Target, a STAS domain-containing protein from Streptomycetaceae: MLDVAGDLVQGTGPLLHAAVTGALTTHPSPRELLMDLSELRFCDSGGLNALVRAHRHAREAGTELHLLNPTTPVAFLLHLTGMAQVLRVSPDPAAATIHGAAGAP

Starting antibody Fv: VH: QVQLVQSGAEVKKPGASVKVSCKASGYNFTIYAINWVRQAPGQGLEWMGLITKFIDFANYAQKLQGRVTMTTDTSTSTAYMELRSLRSDDTAVYYCARVDHTPFFAYWGQGTLVTVSS VL: DIQMTQSPSSLSASVGDRVTITCKASQNIYSYLGWYQQKPGKAPKRLIYSVSNLDSGVPSRFSGSGSGTEFTLTISNLQPEDFATYYCQQALLGPNTFGQGTKLEIK

Folding the sequences together gives this model.
């Protein structure tokens, strides 16, 4: 599981890329990669591009990327932009499958 | 007020292309994705894809890959859907649609009938 | 892709009746289920979002319930204006698939 905190923007996107690359280069590559967004307070278009790149990178490695517990502002952004239809996101407790607590306030 | 106004009906022959427009107003066009949904006569609703200018991204339904292109013109707040190599089973009403703060389509264009006949 | 199956495909009912339309998902969609009404020649209109939340202006005789893989739309005290086709839609994962529709005819 990767914990993402603070701001995800153009300038911090490379940190996310490095973390995802590290997680994906294990042997064998993981079947799933979980990304906890509960401490991600701000995300803009640069940040969304970083998440899309992470999604593509994981798929190329045969790994399914799951975005968990986005904050309300980040969940809104993912939704309004249509990215929730592209990225696998669990924005609330009712959406969480096994771990019901993932979207709890 | 959010409005989506689509271009008029079109009649095409098989093998041709069609480009449907959707002019948006009443909101920040660059933030919200425009979705395209079609409905063949007497049939249900089929999601075709989306275009978002927020990150310059388009995503298409797998059965339409290679035949569909979605674009935008932000200066006119207009989204476009082009379907190429038309077949008779592409005859449908084509809708543009947008969500609100829920994942469900709150706003729909009036629809554009595209008829493909020989 | 998540498949959405509605039943019945059509039904006839009288004014004042209570009708129920069922929607089943091929996998757990939690509460990511919406309902739309479509009248002939018109765009779909959202009725209900997230299983049970009525959209603004929707009469209280409409209600939704369910969770997981099985959901229902209930129309109580059926009115002539309720003659339409009804669609469910999942919004958990893209593509956000629709049910095949249920045509409601008023006797």
């Amino acid at each position: 599981m990767l914990d993402v905190a603070g701001d995800l923007v153009q300038g911090t996107g490379p940190l996310l890329h490095a973390a995802v690359t590290g997680a994906l280069t294990t042997h064998p590559s993981p079947r799933e990669l979980l990304m906890d967004l509960s401490e991600l307070r701000f995300c803009d278009s640069g940040g969304l591009n970083a998440l899309v790149r992470a999604h593509r990178h994981a798929r190329e490695a045969g790994t399914e990327l799951h975005l968990l517990n986005p904050t309300t502002p980040v969940a809104f952004l993912l939704h309004l932009t249509g990215m929730a239809q592209v990225l696998r996101v669990s924005p609330d407790p009712a959406a969480a499958t096994i771990h019901g607590a993932a979207g709890a306030p | 007020q959010v409005q989506l106004v689509q271009s008029g009906a079109e009649v095409k022959k098989p093998g041709a292309s069609v480009k449907v427009s959707c002019k948006a107003s009443g909101y920040n066009f660059t933030i919200y994705a425009i979705n395209w949904v079609r409905q063949a006569p007497g049939q249900g609703l089929e999601w075709m894809g989306l275009i978002t200018k927020f990150i310059d991204f388009a995503n298409y339904a797998q059965k339409l890959q290679g035949r569909v292109t979605m674009t935008t013109d932000t200066s006119t707040s207009t989204a476009y859907m082009e379907l190429r190599s038309l077949r008779s089973d592409d005859t449908a009403v084509y809708y543009c649609a947008r969500v609100d703060h829920t994942p469900f389509f709150a706003y729909w264009g009036q629809g554009t009938l595209v008829t493909v006949s020989s | 892709d998540i498949q959405m199956t509605q039943s019945p495909s059509s039904l006839s009912a009288s004014v004042g009746d209570r009708v129920t339309i069922t929607c089943k998902a091929s996998q757990n969609i939690y509460s990511y289920l919406g309902w739309y009404q479509q009248k002939p020649g018109k765009a779909p209109k959202r009725l209900i979002y997230s299983v049970s939340n009525l959209d603004s202006g929707v009469p209280s005789r409409f209600s939704g319930s369910g969770s997981g893989t099985e959901f229902t739309l209930t129309i109580s005290n059926l009115q002539p204006e309720d003659f339409a086709t009804y669609y469910c839609q999942q919004a958990l994962l893209g593509p956000n698939t629709f049910g095949q529709g249920t045509k409601l005819e008023i006797k």

The starting design sits mainly on the target's F76–V86 stretch, with CDR-H2 also reaching the helix around S45–N49. Binder residues are marked VH or VL, and unmarked residues are the target's. Numbering is sequential along each chain. All structures and binding outcomes here are computed predictions, not lab measurements.

## Round 1: VH 101, VL 94

Predicted binding after VH H101S/VL G94S remains comparable to the start, which stays the reference. VH S101 still touches F76 and adds a hydrogen bond to the G100 backbone, while VL S94 adds one to the Q85 backbone. VH N35 loses its bond to Q85, so the changes may cancel.

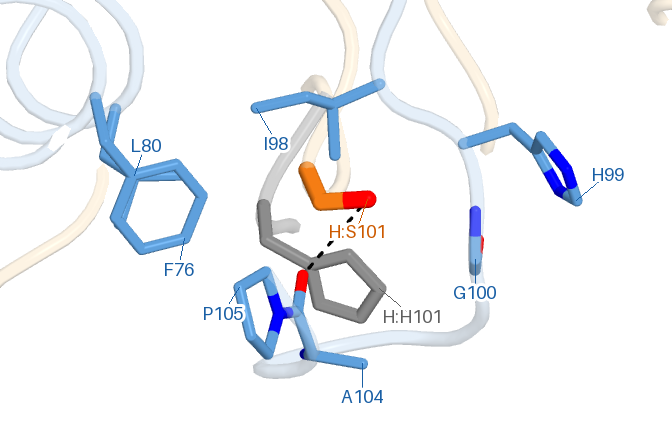
VH H101S near F76 and G100, with the old side chain gray, the new one orange and target residues blue. Each close-up shows one of several predicted models, with close polar atoms joined by dashes; a bond that most other predictions lack is treated as absent in the text.

## Round 2: VH 54, 101

VH F54I/H101N is predicted to outperform the reference and replaces it. VH F54 lay against D44, S45, L48, L77 and T81, whereas the smaller isoleucine touches only S45. VH N101 keeps F76, reaches A104 and bonds to the A101 backbone, and VH Y32 gains a bond to P105. These contacts with the target's C-terminal tail may outweigh the lost packing, though neither mutation is tested alone.

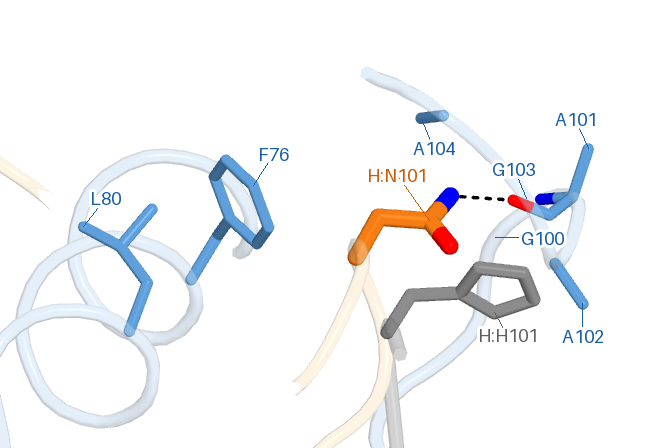
VH H101N with F76, A101 and A104.

## Round 3: VH 31, 55, 101

With VH I31L/I55V/N101H, modelled binding comes out weaker than for the reference. Leucine at VH 31 keeps L80, but the shorter VH V55 no longer reaches M83. Histidine at VH 101 trades A101 and A104 for H99, and the tail bonds from VH Y32 and VH R98 disappear. Either the M83 or the tail losses could be responsible.

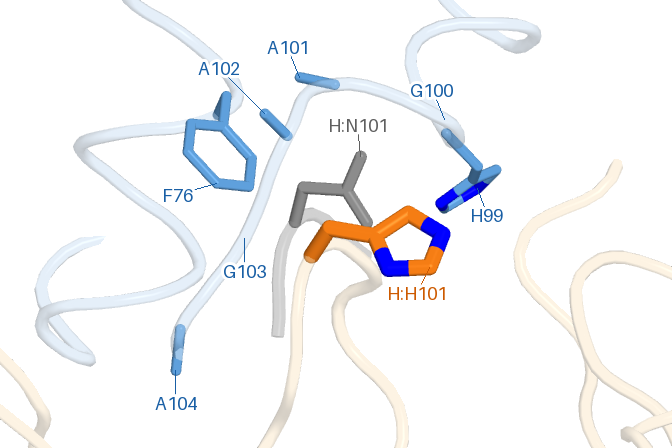
VH N101H with F76, H99, A101 and A104.

## Round 4: VH 52, 55

Predicted binding deteriorates after VH T52I/I55V. Isoleucine at VH 52 still rests on T81 but lacks the hydroxyl that bonded to its backbone. VH V55 again misses M83, suggesting that isoleucine's extra carbon is useful against this hydrophobic patch.

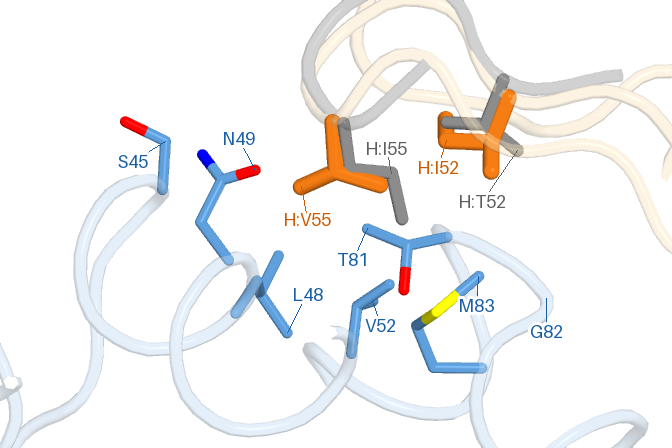
VH T52I/I55V with L48, T81 and M83.

## Round 5: VH 31, 101, 105

VH I31S/N101K/F105Y underperforms the reference in the prediction. Small, polar VH S31 only grazes L80, which isoleucine covered. Lysine at VH 101 gives up F76, A101 and A104 for G100, and VH Y105 adds just a faint contact with Q85. Thinner hydrophobic packing is a plausible cause.

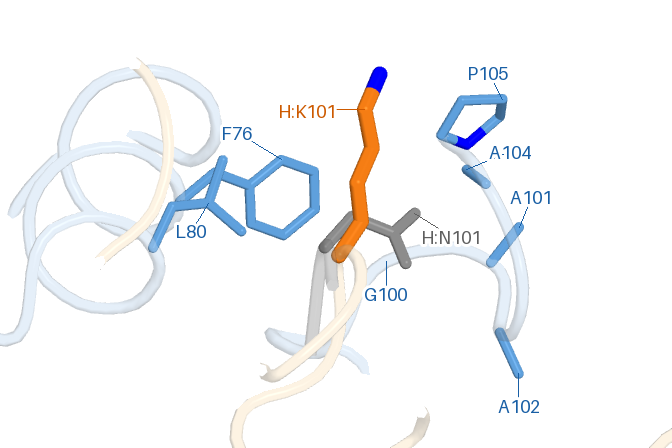
VH N101K with F76, G100, A101 and A104.

## Round 6: VH 32, 102, VL 31

With VH Y32F/T102I and VL S31T, computed binding is about equal to the reference, which is retained. VH F32 loses the bond to P105 but still lies against L80 and P105, so the ring seems to matter more than the hydroxyl. VH 102 keeps A102, and VL 31 loses only a marginal contact with A96.

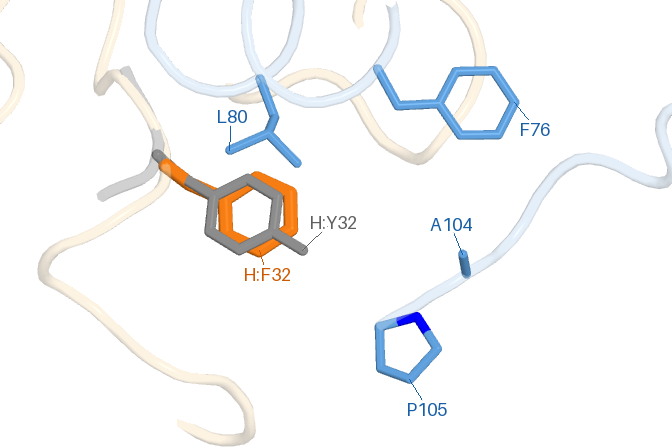
VH Y32F with L80 and P105.

## Round 7: VH 50, 52

Predicted binding deteriorates sharply after VH L50I/T52N. VH L50 lay against G82 and Q85, and VH T52 bonded to the T81 backbone. The mutant cannot be placed reliably on the target, so its contacts are unknown. This central spot may tolerate changes in shape poorly.

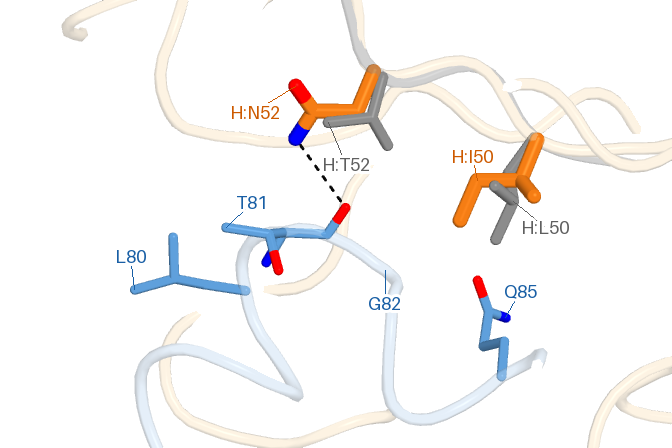
VH L50I/T52N with T81, G82 and Q85.

## Round 8: VH 59, VL 55, 94

VH N59Y with VL D55W/G94P is expected to underperform the reference. Tyrosine at VH 59 touches V86, as asparagine did. VL W55 and VL P94 turn faint contacts into packing on A102/G103 and Q85/V86, respectively, while VH V99 leaves L80. With packing mostly gained, the contacts do not readily explain the decline.

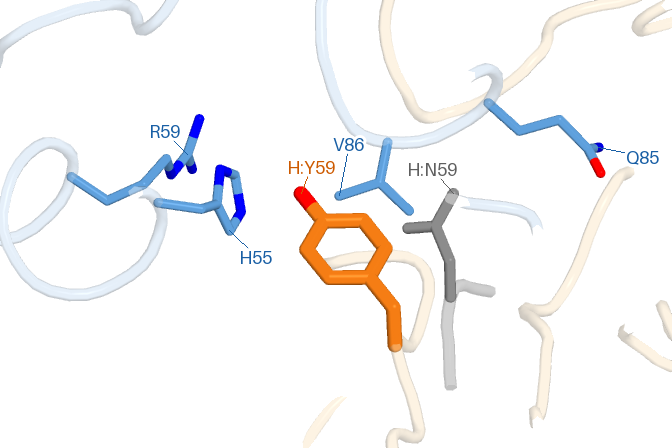
VH N59Y with H55, R59 and V86.

## Round 9: VL 30, 96

With VL Y30N/N96D, modelled binding comes out far weaker than for the reference, and the binding geometry is uncertain. The mutations remove a ring that rested on A96 and put a negative charge where VL N96 met Q85. Burying that charge could be costly, but the two effects cannot be separated.

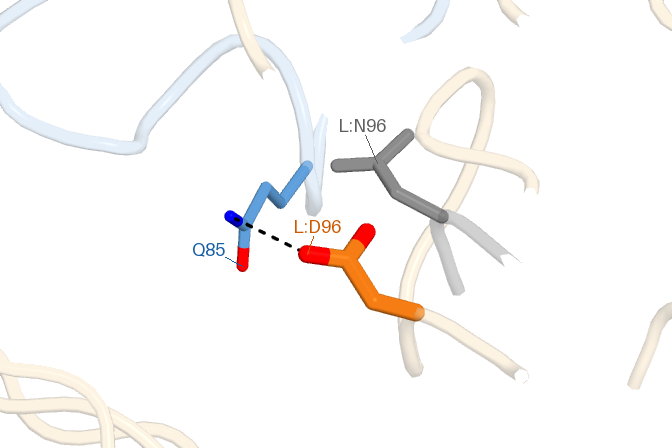
VL N96D with Q85.

## Round 10: VH 32, VL 93, 96

Predicted binding improves after VH Y32W and VL L93Q/N96Y, making this the reference. The larger VH W32 keeps L80 and exchanges P105 for F76 and A104. VL Y96 keeps the Q85 contact, now with a ring, while VL Q93 lets go of R88. VH D100 also gains a backbone bond with H79. Broader aromatic packing may contribute.

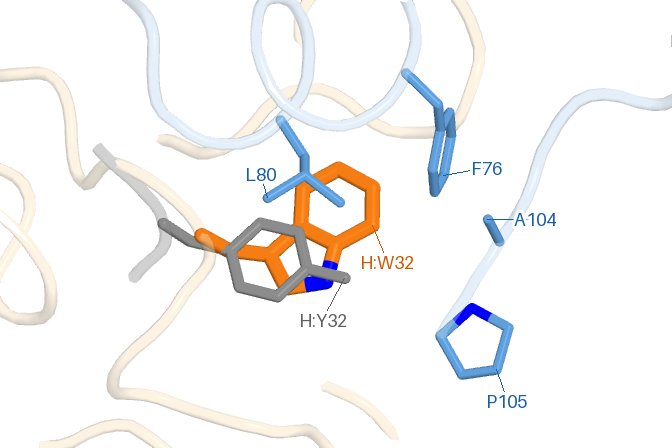
VH Y32W with F76, L80, A104 and P105.

## Round 11: VH 26, 33, 101

VH G26S/A33G/N101S is predicted to fall far short of the reference. The binder shifts, and VH S101 touches F76 instead of T97, A101 and A104. VH S26 loses a faint P105 contact. VH G33 keeps the backbone bond to L80, although glycine may loosen the loop. Serine at VH 101 was tolerated in round 1, so it may not be the main cause.

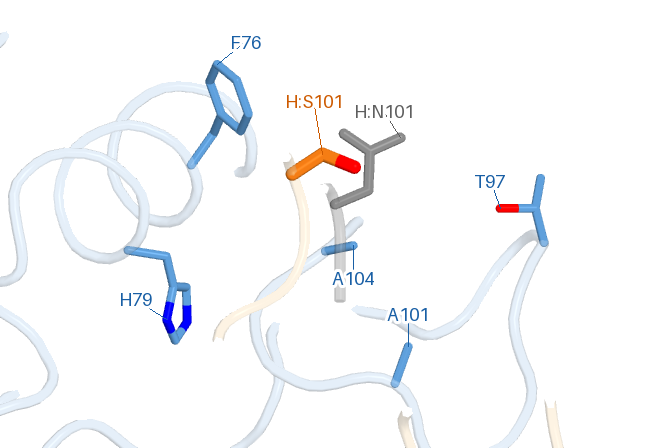
VH N101S with F76, T97, A101 and A104.

## Round 12: VH 52, 101

With VH T52H/N101V, expected binding is about equal to the reference, which stays. VH H52 touches T81 without the hydrogen bond, so that bond appears dispensable in this setting. VH V101 leaves the tail to touch F76 and form a backbone bond with H79, while VH I55 gains contacts with N49 and T81, possibly compensating.

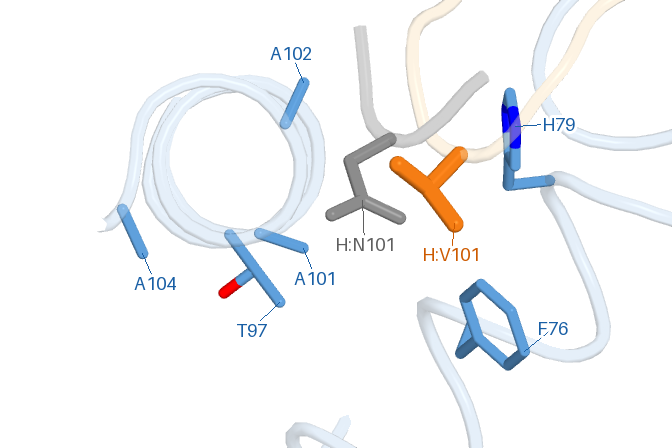
VH N101V with F76, H79, A101 and A104.

## Round 13: VH 55, 98, 100

Predicted binding deteriorates greatly after VH I55L/R98W/D100I, and no dependable complex emerges. VH I55 lay against S45, L48, N49 and M83, and leucine branches differently. VH R98 and VH D100 bonded to the tail backbone at A104 and G103, which their hydrophobic replacements are poorly equipped to do. They may also reshape CDR-H3.

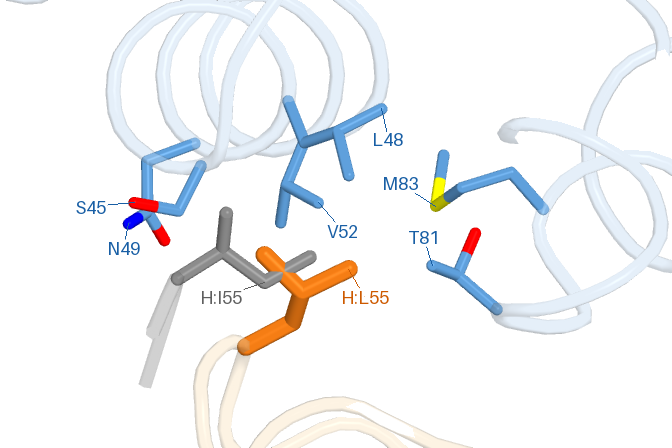
VH I55L with S45, L48, N49 and M83.

## Round 14: VH 59, 101

VH N59F/N101I outperforms the reference in the prediction and takes its place. Asparagine at VH 59 touched only V86, whereas phenylalanine spans hydrophobic V52, M83 and V86, which the tyrosine of round 8 did not. VH I101 swaps the tail for a backbone bond with H79, and VH I31 gains L77. Since the similar swap in round 12 came with no gain, the phenylalanine may be the larger contributor.

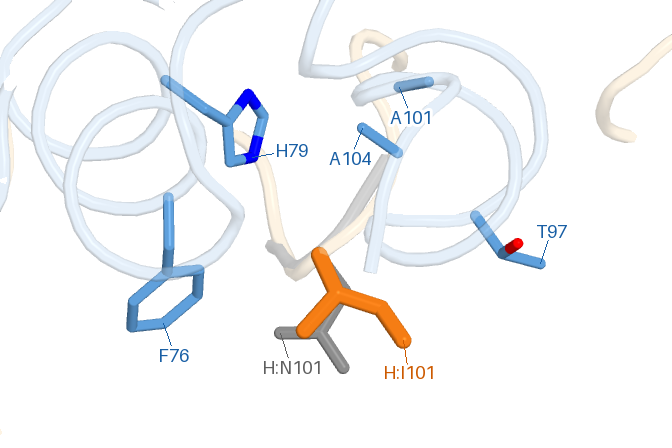
VH N101I with H79, T97, A101 and A104.

## Round 15: VH 31, 101

With VH I31S/I101N, computed binding comes out far weaker than for the reference. VH S31 loses L77 and only brushes L80. VH N101 leaves H79 and returns to T97, A101 and A104, while VH I54 loses S45 and N49. Tail contacts apparently cannot make up for losses on the helices.

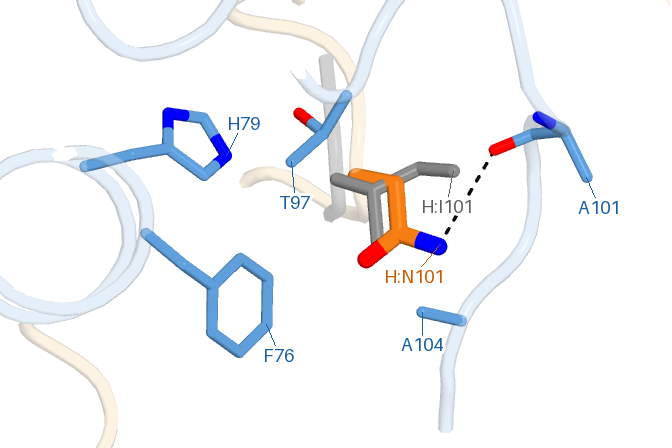
VH I101N with H79, T97, A101 and A104.

## The resulting design

The best design overall comes from round 14 and carries VH Y32W/F54I/N59F/H101I and VL L93Q/N96Y. It has a confidently modelled interface and is predicted to bind far better than the start.

Final sequence: VH: QVQLVQSGAEVKKPGASVKVSCKASGYNFTIWAINWVRQAPGQGLEWMGLITKIIDFAFYAQKLQGRVTMTTDTSTSTAYMELRSLRSDDTAVYYCARVDITPFFAYWGQGTLVTVSS VL: DIQMTQSPSSLSASVGDRVTITCKASQNIYSYLGWYQQKPGKAPKRLIYSVSNLDSGVPSRFSGSGSGTEFTLTISNLQPEDFATYYCQQALQGPYTFGQGTKLEIK

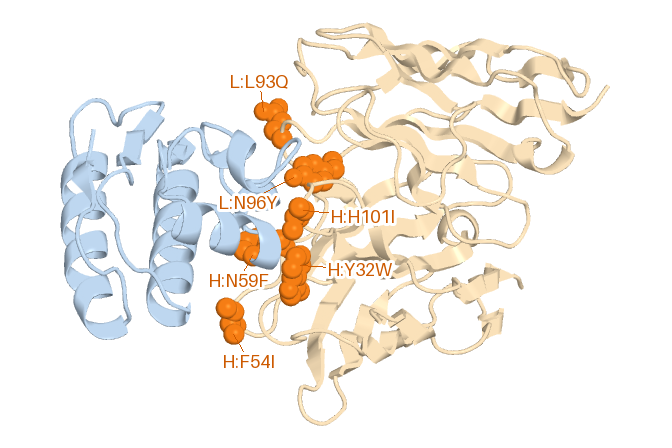
The final complex, with the target pale blue, the binder pale orange and side chains that differ from the start as orange spheres.

## What this target wants

The predictions favor hydrophobic cover on two patches: VH I31 and VH W32 over L77 and L80, and VH I55 and VH F59 across L48, V52, M83 and V86. Between them, VH L50 and VH T52 fit T81 and G82, and Q85 suits neutral partners such as VH N35 and VL Y96. Backbone bonds tie VH A33 to L80 and CDR-H3 to H79, while VH D56 forms a salt bridge with R53. Isoleucine suits VH 101 in the final setting, and bonds to the tail appear optional.

The predictions disfavor designs with serine at VH 31, valine at VH 55, aspartate at VL 96, VH L50I/T52N, or hydrophobic replacements of VH R98 and VH D100. Every mutation was tested alongside others, so these preferences remain inferences.